Q: The target is an Hpt domain-containing protein from Caulobacteraceae, and the binder is a nanobody.
Target sequence: MSTDPLAALKRRFLDRCREDHDRLTAGLAGEELDRLVHRLAGIAGSFGFVELGETAARIDMARSEGVMPSRGDLEALSRALEALRDPDRSGAR
Starting nanobody, numbered sequentially along its chain: QVQLQESGGGLVQPGGSLRLSCAASGTIFGSNILGWYRQAPGKERELVASIVGDEFTGYAESVEGRFTISRDNVKNTLYLQMNSLKPEDTAMYYCRDFSSGSWGQGTQVTVSS

Predicted starting complex, target first:
Amino acid sequence: MSTDPLAALKRRFLDRCREDHDRLTAGLAGEELDRLVHRLAGIAGSFGFVELGETAARIDMARSEGVMPSRGDLEALSRALEALRDPDRSGAR
Amino acid sequence: QVQLQESGGGLVQPGGSLRLSCAASGTIFGSNILGWYRQAPGKERELVASIVGDEFTGYAESVEGRFTISRDNVKNTLYLQMNSLKPEDTAMYYCRDFSSGSWGQGTQVTVSS
Repeated sequence: MSTDPLAALKRRFLDRCREDHDRLTAGLAGEELDRLVHRLAGIAGSFGFVELGETAARIDMARSEGVMPSRGDLEALSRALEALRDPDRSGAR
Repeated sequence: QVQLQESGGGLVQPGGSLRLSCAASGTIFGSNILGWYRQAPGKERELVASIVGDEFTGYAESVEGRFTISRDNVKNTLYLQMNSLKPEDTAMYYCRDFSSGSWGQGTQVTVSS
């Protein structure tokens, strides 16, 4: 059990990312996808996950402008979230 | 330049409650990690609670279950609700914005019978 508040904060974020990846794999779309990418765009960089945050931001911008996100960005989002499930790649233990 | 000002400290008996506030003079984005530190006499400052966005929080084990960090983005204010206070919670409490690195001047909390 961690006594470091920042480590606890990061762990909760990573748990949510695991849930996000599961939901994407299950076909998440529409407004729920919008909320997911908006959250990631806002806070992933704060944890040092810059690529995740930037990919989410591109999707968020496309959706807010009524433009279809590129397939490449959607695939990159899924791969980045999948990678965070690996403790060695996320920095979690 | 973000300027931070804490308030709400005071003298309270063990078991009591206090709510600390931290008002910010600049924009604090929801993506900023914010935190409450405390420093007891003769000790280093320690982070006791942190928050990012409106739902991701973290606590030191010594305060978990007793303290709640929260924020009001409209009022640009960070809060620390402290319940079930103990003498070992006696310290100067500081808020911090991790993005700017800014600190407040601190507010004293004294828990004494």
Everything here is computed: the structures are models, and the outcomes are predictions from the model's own score for the interface, not measurements. First, is the Ser31Lys/Phe56Tyr variant a poorer binder of the target than the working design?

A: Yes, a poorer binder, by prediction, so the starting sequence remains the working design. Ser31, in CDR1, only grazes the target's Gly42, Ile43 and Ser46. Phe56, in CDR2, is buried against Arg12, Phe13, Arg16, Arg39 and Ile43. The variant has no reliable pose, so its new contacts are unknown. Tyrosine's added hydroxyl may sit poorly in that largely greasy spot, though Lys31 could share the blame.

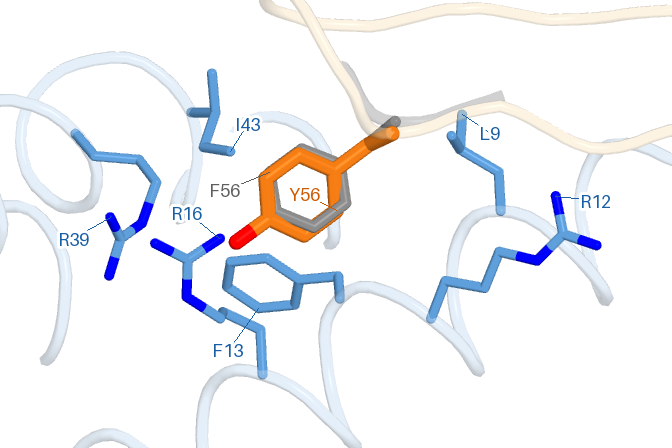
Close-up of Phe56Tyr, with the old side chain gray, the new one orange and target residues including Arg12, Phe13, Arg16, Arg39 and Ile43 blue. Here and below, any dashes link polar atoms that lie close in one sampled model; the description keeps to bonds found in a majority of the models.

Q: Relative to the working design, would Ser31Asp/Phe56Arg be expected to raise or lower binding to the target?

A: Lower it, most likely, and by a large margin; the working design stands. The same two positions change, and again the model cannot place the variant with confidence. Arg56 would bring a positive charge to a patch already holding the target's Arg12, Arg16 and Arg39, so repulsion is a plausible cause. Asp31 changes at the same time, so the loss cannot be assigned to one residue.

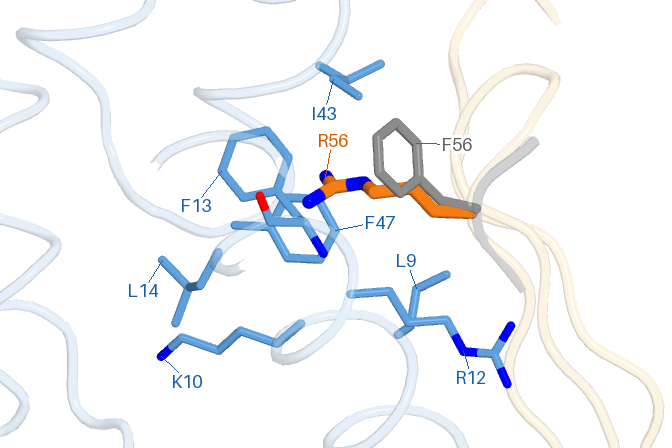
Close-up of Phe56Arg laid onto the earlier design's pose, with target residues including Arg12, Phe13 and Ile43.

Q: What's the predicted binding outcome of Phe56Val/Phe98Tyr? Residue 98 is in CDR3.

A: A large reduction, so neither substitution is kept. In the working design, Phe98 rests on the target's Leu6, while Phe56 has its broad contact with the arginines, Phe13 and Ile43. No dependable pose exists for the variant. Valine is smaller than phenylalanine and not aromatic, so it probably covers less of that surface; what Tyr98 contributes is not separable.

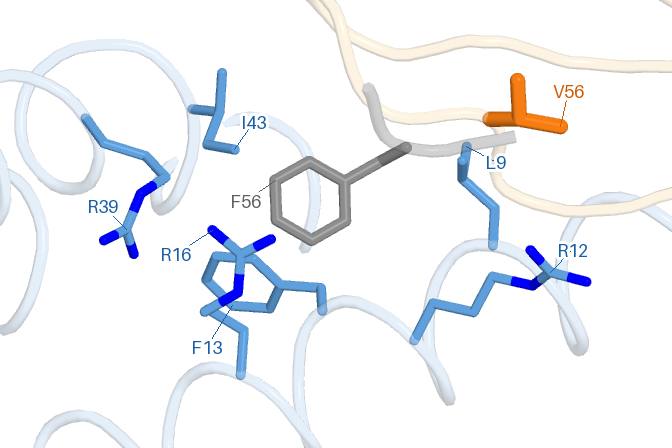
Close-up of Phe56Val laid onto the earlier design's pose, with target residues including Arg12, Phe13, Arg16, Arg39 and Ile43.

Q: Is the Glu55Trp/Phe98Trp variant a poorer binder of the target than the working design?

A: Yes, it is predicted to be poorer, and the working design is unchanged. Glu55, in CDR2, forms a salt bridge with the target's Arg16, and Phe98 sits against Leu6. The variant's pose is too uncertain to show what replaces them. Two bulky tryptophans may simply be hard to fit, but which one matters more is open.

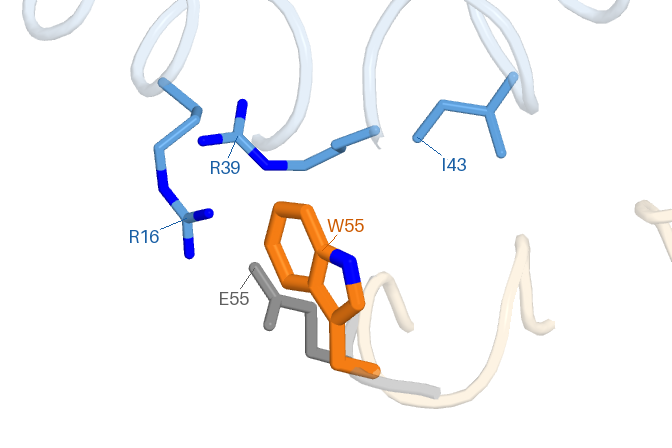
Close-up of Glu55Trp laid onto the earlier design's pose, with target residues Arg16, Arg39 and Ile43.

Q: Relative to the working design, would Thr57Ile/Gly101Ser be expected to raise or lower binding?

A: Lower it, most likely, and steeply; both substitutions are dropped. Thr57, in CDR2, uses its backbone to hydrogen-bond the target's Arg12. Gly101, in CDR3, has no lasting contact with the target. The variant lacks a trustworthy pose. Since isoleucine also has a backbone that could make such a bond, the contacts don't really explain the size of the fall.

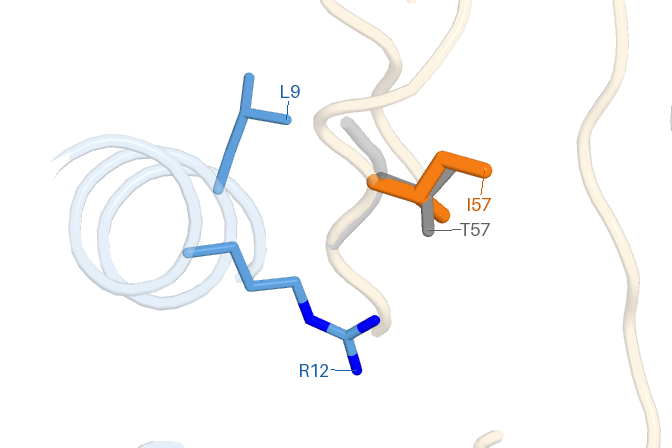
Close-up of Thr57Ile laid onto the earlier design's pose, with target residues Leu9 and Arg12.

Q: What's the predicted binding outcome of Ile51Val/Phe98Leu?

A: No meaningful shift, so the working design keeps Ile51 and Phe98. Residue 51, in CDR2, touches the target's Leu9 only lightly, as isoleucine or as valine. At 98, leucine rests on Leu6 just as phenylalanine does. Both swaps exchange one apolar side chain for another, which probably explains why little changes.

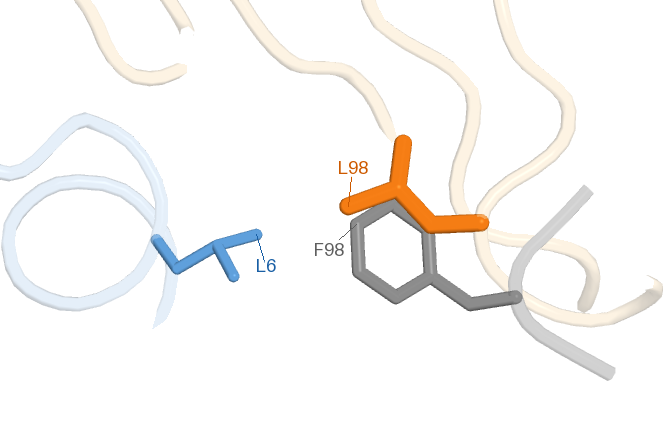
Close-up of Phe98Leu beside the target's Leu6.

Q: Is the Gly30Val/Tyr59Trp variant a poorer binder than the working design?

A: Yes, far poorer in the prediction, and it is set aside. Gly30, in CDR1, makes no steady contact with the target, and Tyr59, in CDR2, only brushes Thr3 and Pro5. With so little contact to lose and no reliable pose for the variant, the contacts don't account for so large a drop.

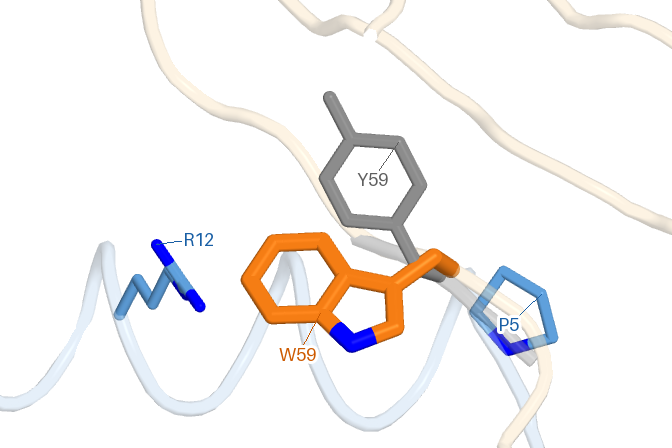
Close-up of Tyr59Trp laid onto the earlier design's pose, with target residues Pro5 and Arg12.

Q: Relative to the working design, would Val52Phe/Gly58His be expected to raise or lower binding? Both positions are in CDR2.

A: Lower it, most likely, by a wide margin, so Val52 and Gly58 stay. Val52 nestles among the target's Leu9, Ile43 and Phe47, and Gly58 lies lightly against Pro5, Ala8 and Leu9. The variant's pose is not dependable. Phenylalanine is probably too large for the space at 52, although His58 may also be at fault.

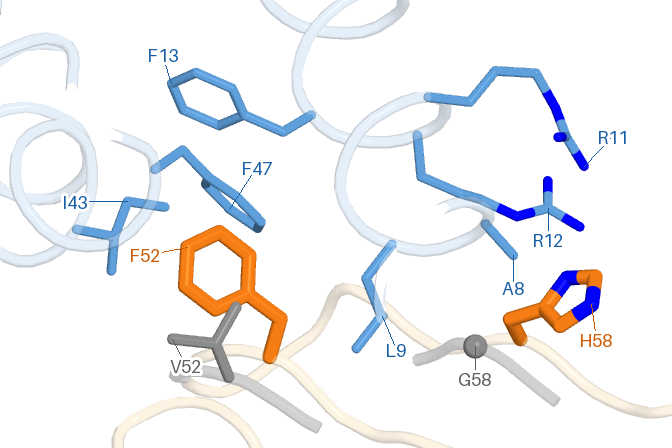
Close-up of Val52Phe and Gly58His, with target residues including Ala8, Leu9, Ile43 and Phe47.

Q: What's the predicted binding outcome of Val52Ile/Phe98Met?

A: An improvement, and this variant becomes the working design. Ile52 keeps the contacts with the target's Leu9, Ile43 and Phe47, and Met98 still rests on Leu6. Isoleucine is slightly larger than valine and may fill its apolar surroundings better. The two changes arrive together, so the gain belongs to the pair.

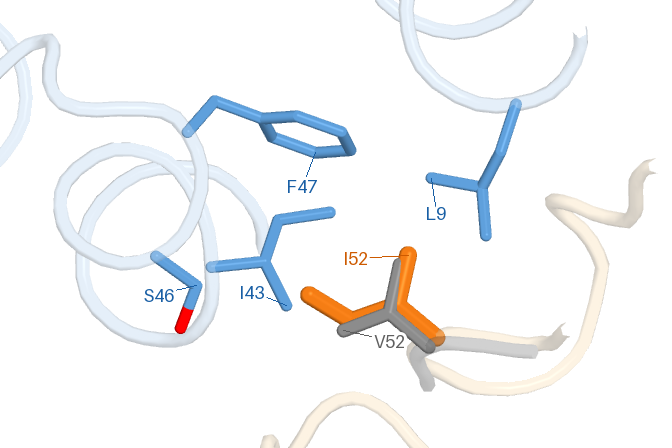
Close-up of Val52Ile, with target residues Leu9, Ile43, Ser46 and Phe47.

Q: On that new background, is the Ser50Lys/Ile51Arg variant a poorer binder of the target?

A: Yes, much poorer by prediction, and it is not carried forward. Ser50, in CDR2, hydrogen-bonds through its side chain to the backbone of the target's Pro5, while Ile51 just touches Leu9. The model finds no convincing pose with the replacements. Two long, charged side chains are likely a poor match for this compact, mostly apolar area.

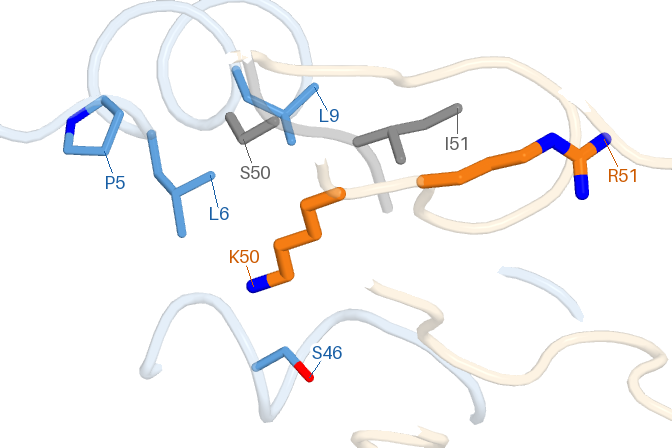
Close-up of Ser50Lys and Ile51Arg, with target residues Pro5, Leu6, Leu9 and Ser46.

Q: Relative to the working design, would Ile33Leu/Glu55Leu be expected to raise or lower binding? Residue 33 is in CDR1.

A: Neither; predicted binding is about the same, and the working design is retained. Ile33 leans on the target's Ser46, whereas Leu33 leans on Leu6. Glu55 gives up its salt bridge with Arg16, and Leu55 makes only slight contact with Arg12, Arg16 and Arg39. The salt bridge may therefore be dispensable, or Leu33 may be making up for its loss.

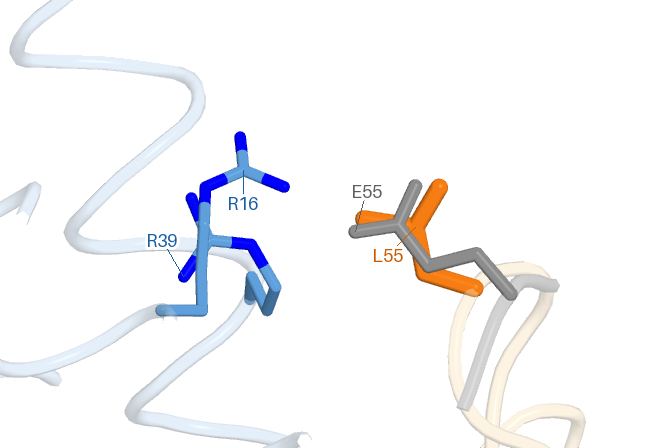
Close-up of Glu55Leu, with target residues Arg16 and Arg39.

Q: What's the predicted binding outcome of Ile33Gln/Ser50Gln?

A: A large reduction, so Ile33 and Ser50 remain. They contact the target's Ser46 and the backbone of Pro5 respectively, and the variant has no credible pose to compare. Glutamine can hydrogen-bond as serine does, but it is considerably bigger, so crowding near Pro5 is a reasonable guess. Gln33, polar where isoleucine was greasy, may contribute too.

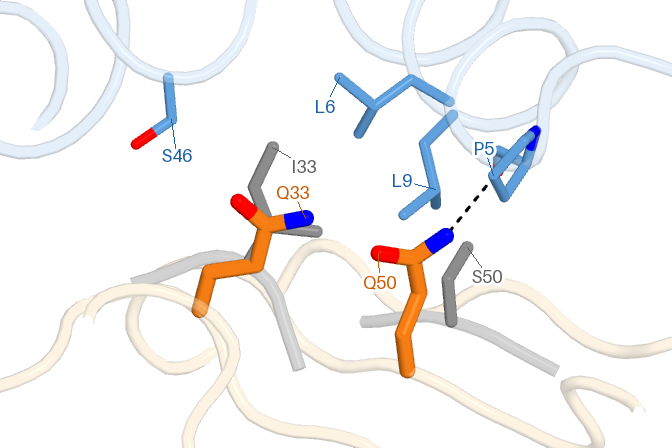
Close-up of Ser50Gln and Ile33Gln, with target residues Pro5, Leu6, Leu9 and Ser46.

Q: Is the Ser50Met/Phe56Lys variant a poorer binder than the working design?

A: Yes, far poorer in the prediction; nothing is adopted. The hydrogen bond from Ser50 to Pro5's backbone and the wide contact of Phe56 are both put at risk, and the variant's pose is unreliable. Lys56 would place a positive charge near the target's Arg12, Arg16 and Arg39, a likely source of repulsion. Met50 may add to the loss.

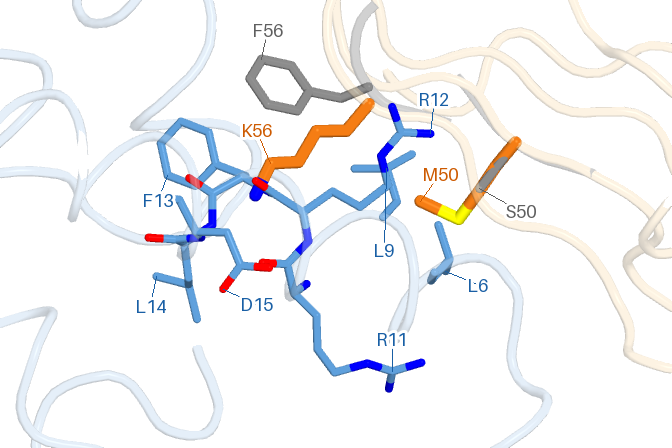
Close-up of Phe56Lys and Ser50Met laid onto the earlier design's pose, with target residues including Leu9, Arg12 and Phe13.

Q: Relative to the working design, would Ser50Asn/Tyr59Arg be expected to raise or lower binding?

A: Lower it, most likely, and strongly, leaving the working design intact. Ser50 holds the backbone of the target's Pro5, and Tyr59 lightly touches Thr3, Pro5 and Ala8. No firm pose emerges for the variant. Asparagine is polar like serine but larger, which hints that size matters at 50, though Arg59 clouds the reading.

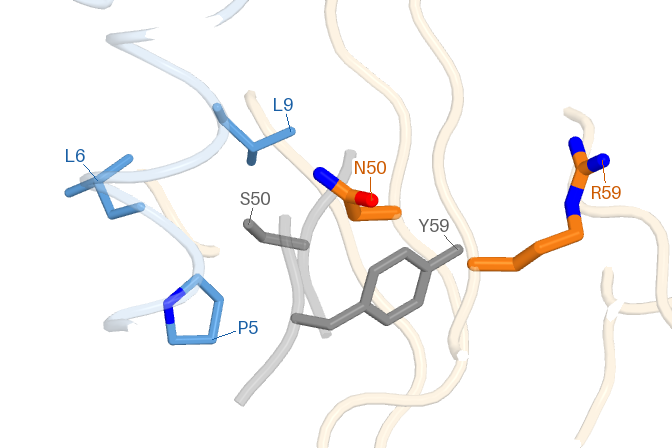
Close-up of Ser50Asn and Tyr59Arg, with target residues Pro5, Leu6 and Leu9.

Q: What's the predicted binding outcome of Gly30Arg/Asn32Asp? Both are in CDR1.

A: An improvement, and both substitutions enter the working design. Gly30 had no steady contact; Arg30 lightly touches the target's Arg39 and Ile43. Residue 32 has no lasting contact before or after. Ser31, between them, loses a side-chain hydrogen bond to the backbone of Gly42. The contacts therefore don't explain the gain, and neither change can be singled out.

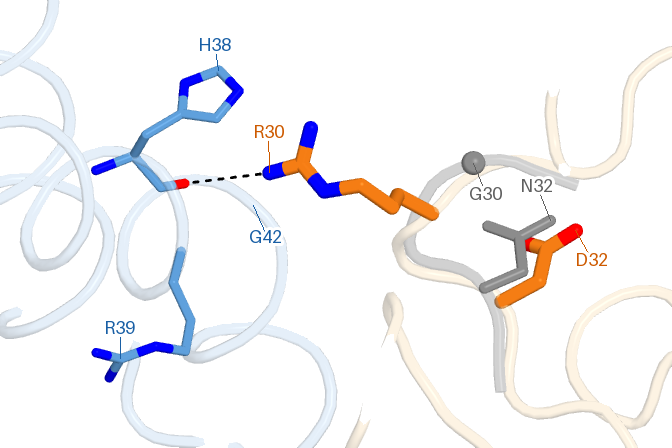
Close-up of Gly30Arg and Asn32Asp, with target residues His38, Arg39 and Gly42.

Q: Is the Arg30Gly/Ile52Ala variant, which restores the original glycine at 30, a poorer binder than the working design?

A: Yes, poorer by prediction, so Arg30 and Ile52 stay. Gly30 loses the light touch on the target's Arg39 and Ile43. Ala52 still meets Leu9 and Phe47 but no longer Ile43, while Ile33 gains contact with Ser46. Alanine is probably too small to fill the space at 52, though the change at 30 may also count.

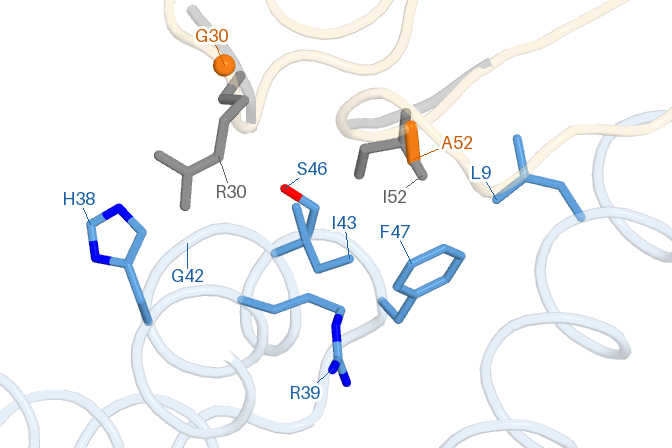
Close-up of Ile52Ala and Arg30Gly, with target residues including Leu9, Arg39, Ile43 and Phe47.

Q: Relative to the working design, would Glu55Gln/Phe56Tyr be expected to raise or lower binding?

A: Lower it, most likely, and by a lot; the working design holds. Glu55 pairs with the target's Arg16, and Phe56 lies against Arg12, Phe13, Arg16, Arg39 and Ile43. The variant yields no reliable pose. Gln55 has no charge for a salt bridge, but neither did Leu55, which came without a loss alongside Leu33. The polar hydroxyl of Tyr56 is thus a fair suspect, not a proven one.

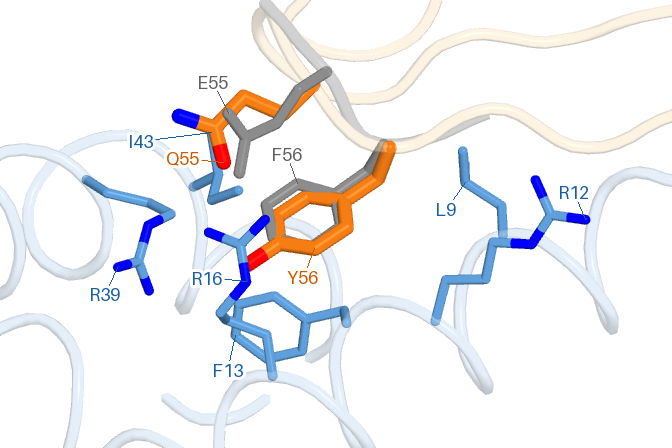
Close-up of Phe56Tyr and Glu55Gln laid onto the earlier design's pose, with target residues including Arg12, Phe13, Arg16 and Arg39.

Q: What's the predicted binding outcome of Ser50Arg/Gly58Asn?

A: A large reduction, so both original residues are kept. Ser50 bonds to the backbone of the target's Pro5, and Gly58 skims Pro5, Ala8 and Leu9. The model has no confident placement for the variant. Arginine is far larger than serine and may not fit so close to Pro5; Asn58 could also do harm.

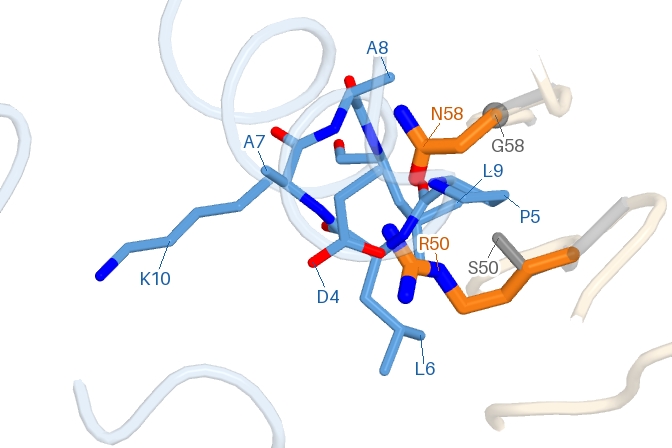
Close-up of Ser50Arg and Gly58Asn laid onto the earlier design's pose, with target residues including Pro5, Ala8 and Leu9.

Q: Is the Ser31Gly/Gly58Val variant a poorer binder of the target than the working design?

A: No, it is predicted to be a better binder, and it becomes the working design. Gly31 keeps a backbone hydrogen bond to the target's Ser46 and adds a backbone-to-backbone one with Gly42. Val58 now packs against Ala8, Leu9 and Arg12, where glycine barely reached. Nearby, Ser50 and Met98 both settle on Pro5, at the cost of Ser50's hydrogen bond and the contacts of Met98 and Leu47 with Leu6. Valine's added apolar surface probably helps, but Gly31 shares the credit.

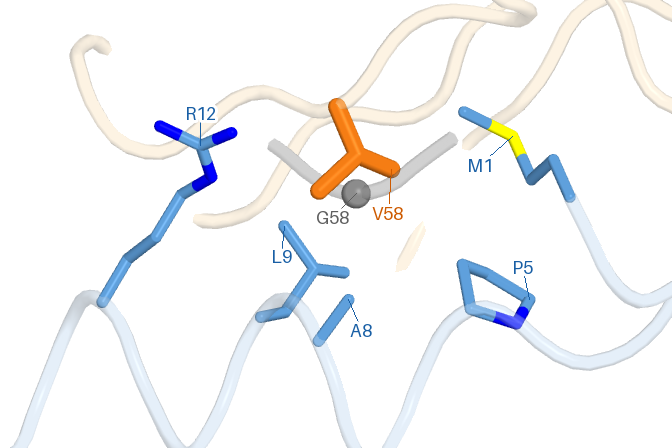
Close-up of Gly58Val, with target residues Met1, Pro5, Ala8, Leu9 and Arg12.

Q: Which design is best overall, and how does it compare with the start?

A: The last working design is the best, and its predicted binding is far better than the start's, with moderate confidence in the modelled interface. It carries Gly30Arg, Ser31Gly, Asn32Asp, Val52Ile, Gly58Val and Phe98Met.
Final nanobody: QVQLQESGGGLVQPGGSLRLSCAASGTIFRGDILGWYRQAPGKERELVASIIGDEFTVYAESVEGRFTISRDNVKNTLYLQMNSLKPEDTAMYYCRDMSSGSWGQGTQVTVSS

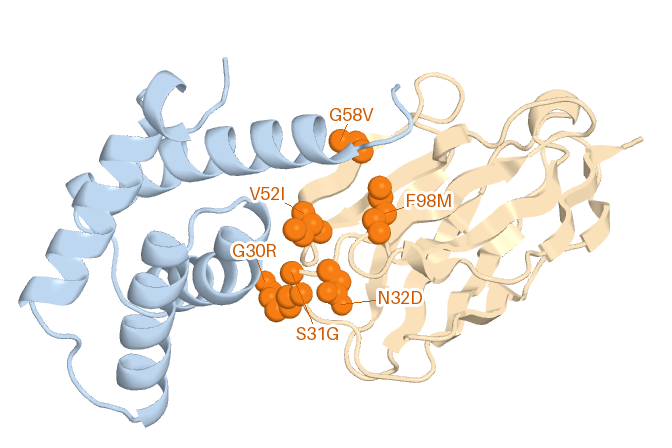
The whole final complex, with the target pale blue, the binder pale orange and the side chains that differ from the start shown as orange spheres.

Q: What, then, does this target want from a binder?

A: The predictions favor a CDR2 centered on Phe56, which covers the target's Arg12, Phe13, Arg16, Arg39 and Ile43. Every variant that replaces it, with tyrosine, valine, arginine or lysine, scores worse, though always with a second change. Keep it aromatic and free of polar or charged groups.

Position 52 favors a mid-sized apolar side chain against Leu9, Ile43 and Phe47: isoleucine appears in the improved designs, while phenylalanine and alanine appear in weaker ones. Position 58 seems to suit compact, apolar valine better than histidine or asparagine. Position 50 is best left as serine, since all five larger replacements come with large losses, again never tested alone.

Near Pro5 and Leu6, position 98 accepts leucine or methionine, while tyrosine and tryptophan appear only in weaker variants. Position 33 tolerates leucine, but glutamine is doubtful. Glu55 can pair with Arg16 and Arg39 and is sensible to keep, yet leucine there costs nothing visible when Leu33 is present. In CDR1, glycine at 31 looks better than lysine or aspartate, and Arg30 with Asp32 helps for reasons the contacts leave unclear. Above all, avoid extra positive charge beside the target's arginines at position 56, and bulk where CDR2 lies close to the helix.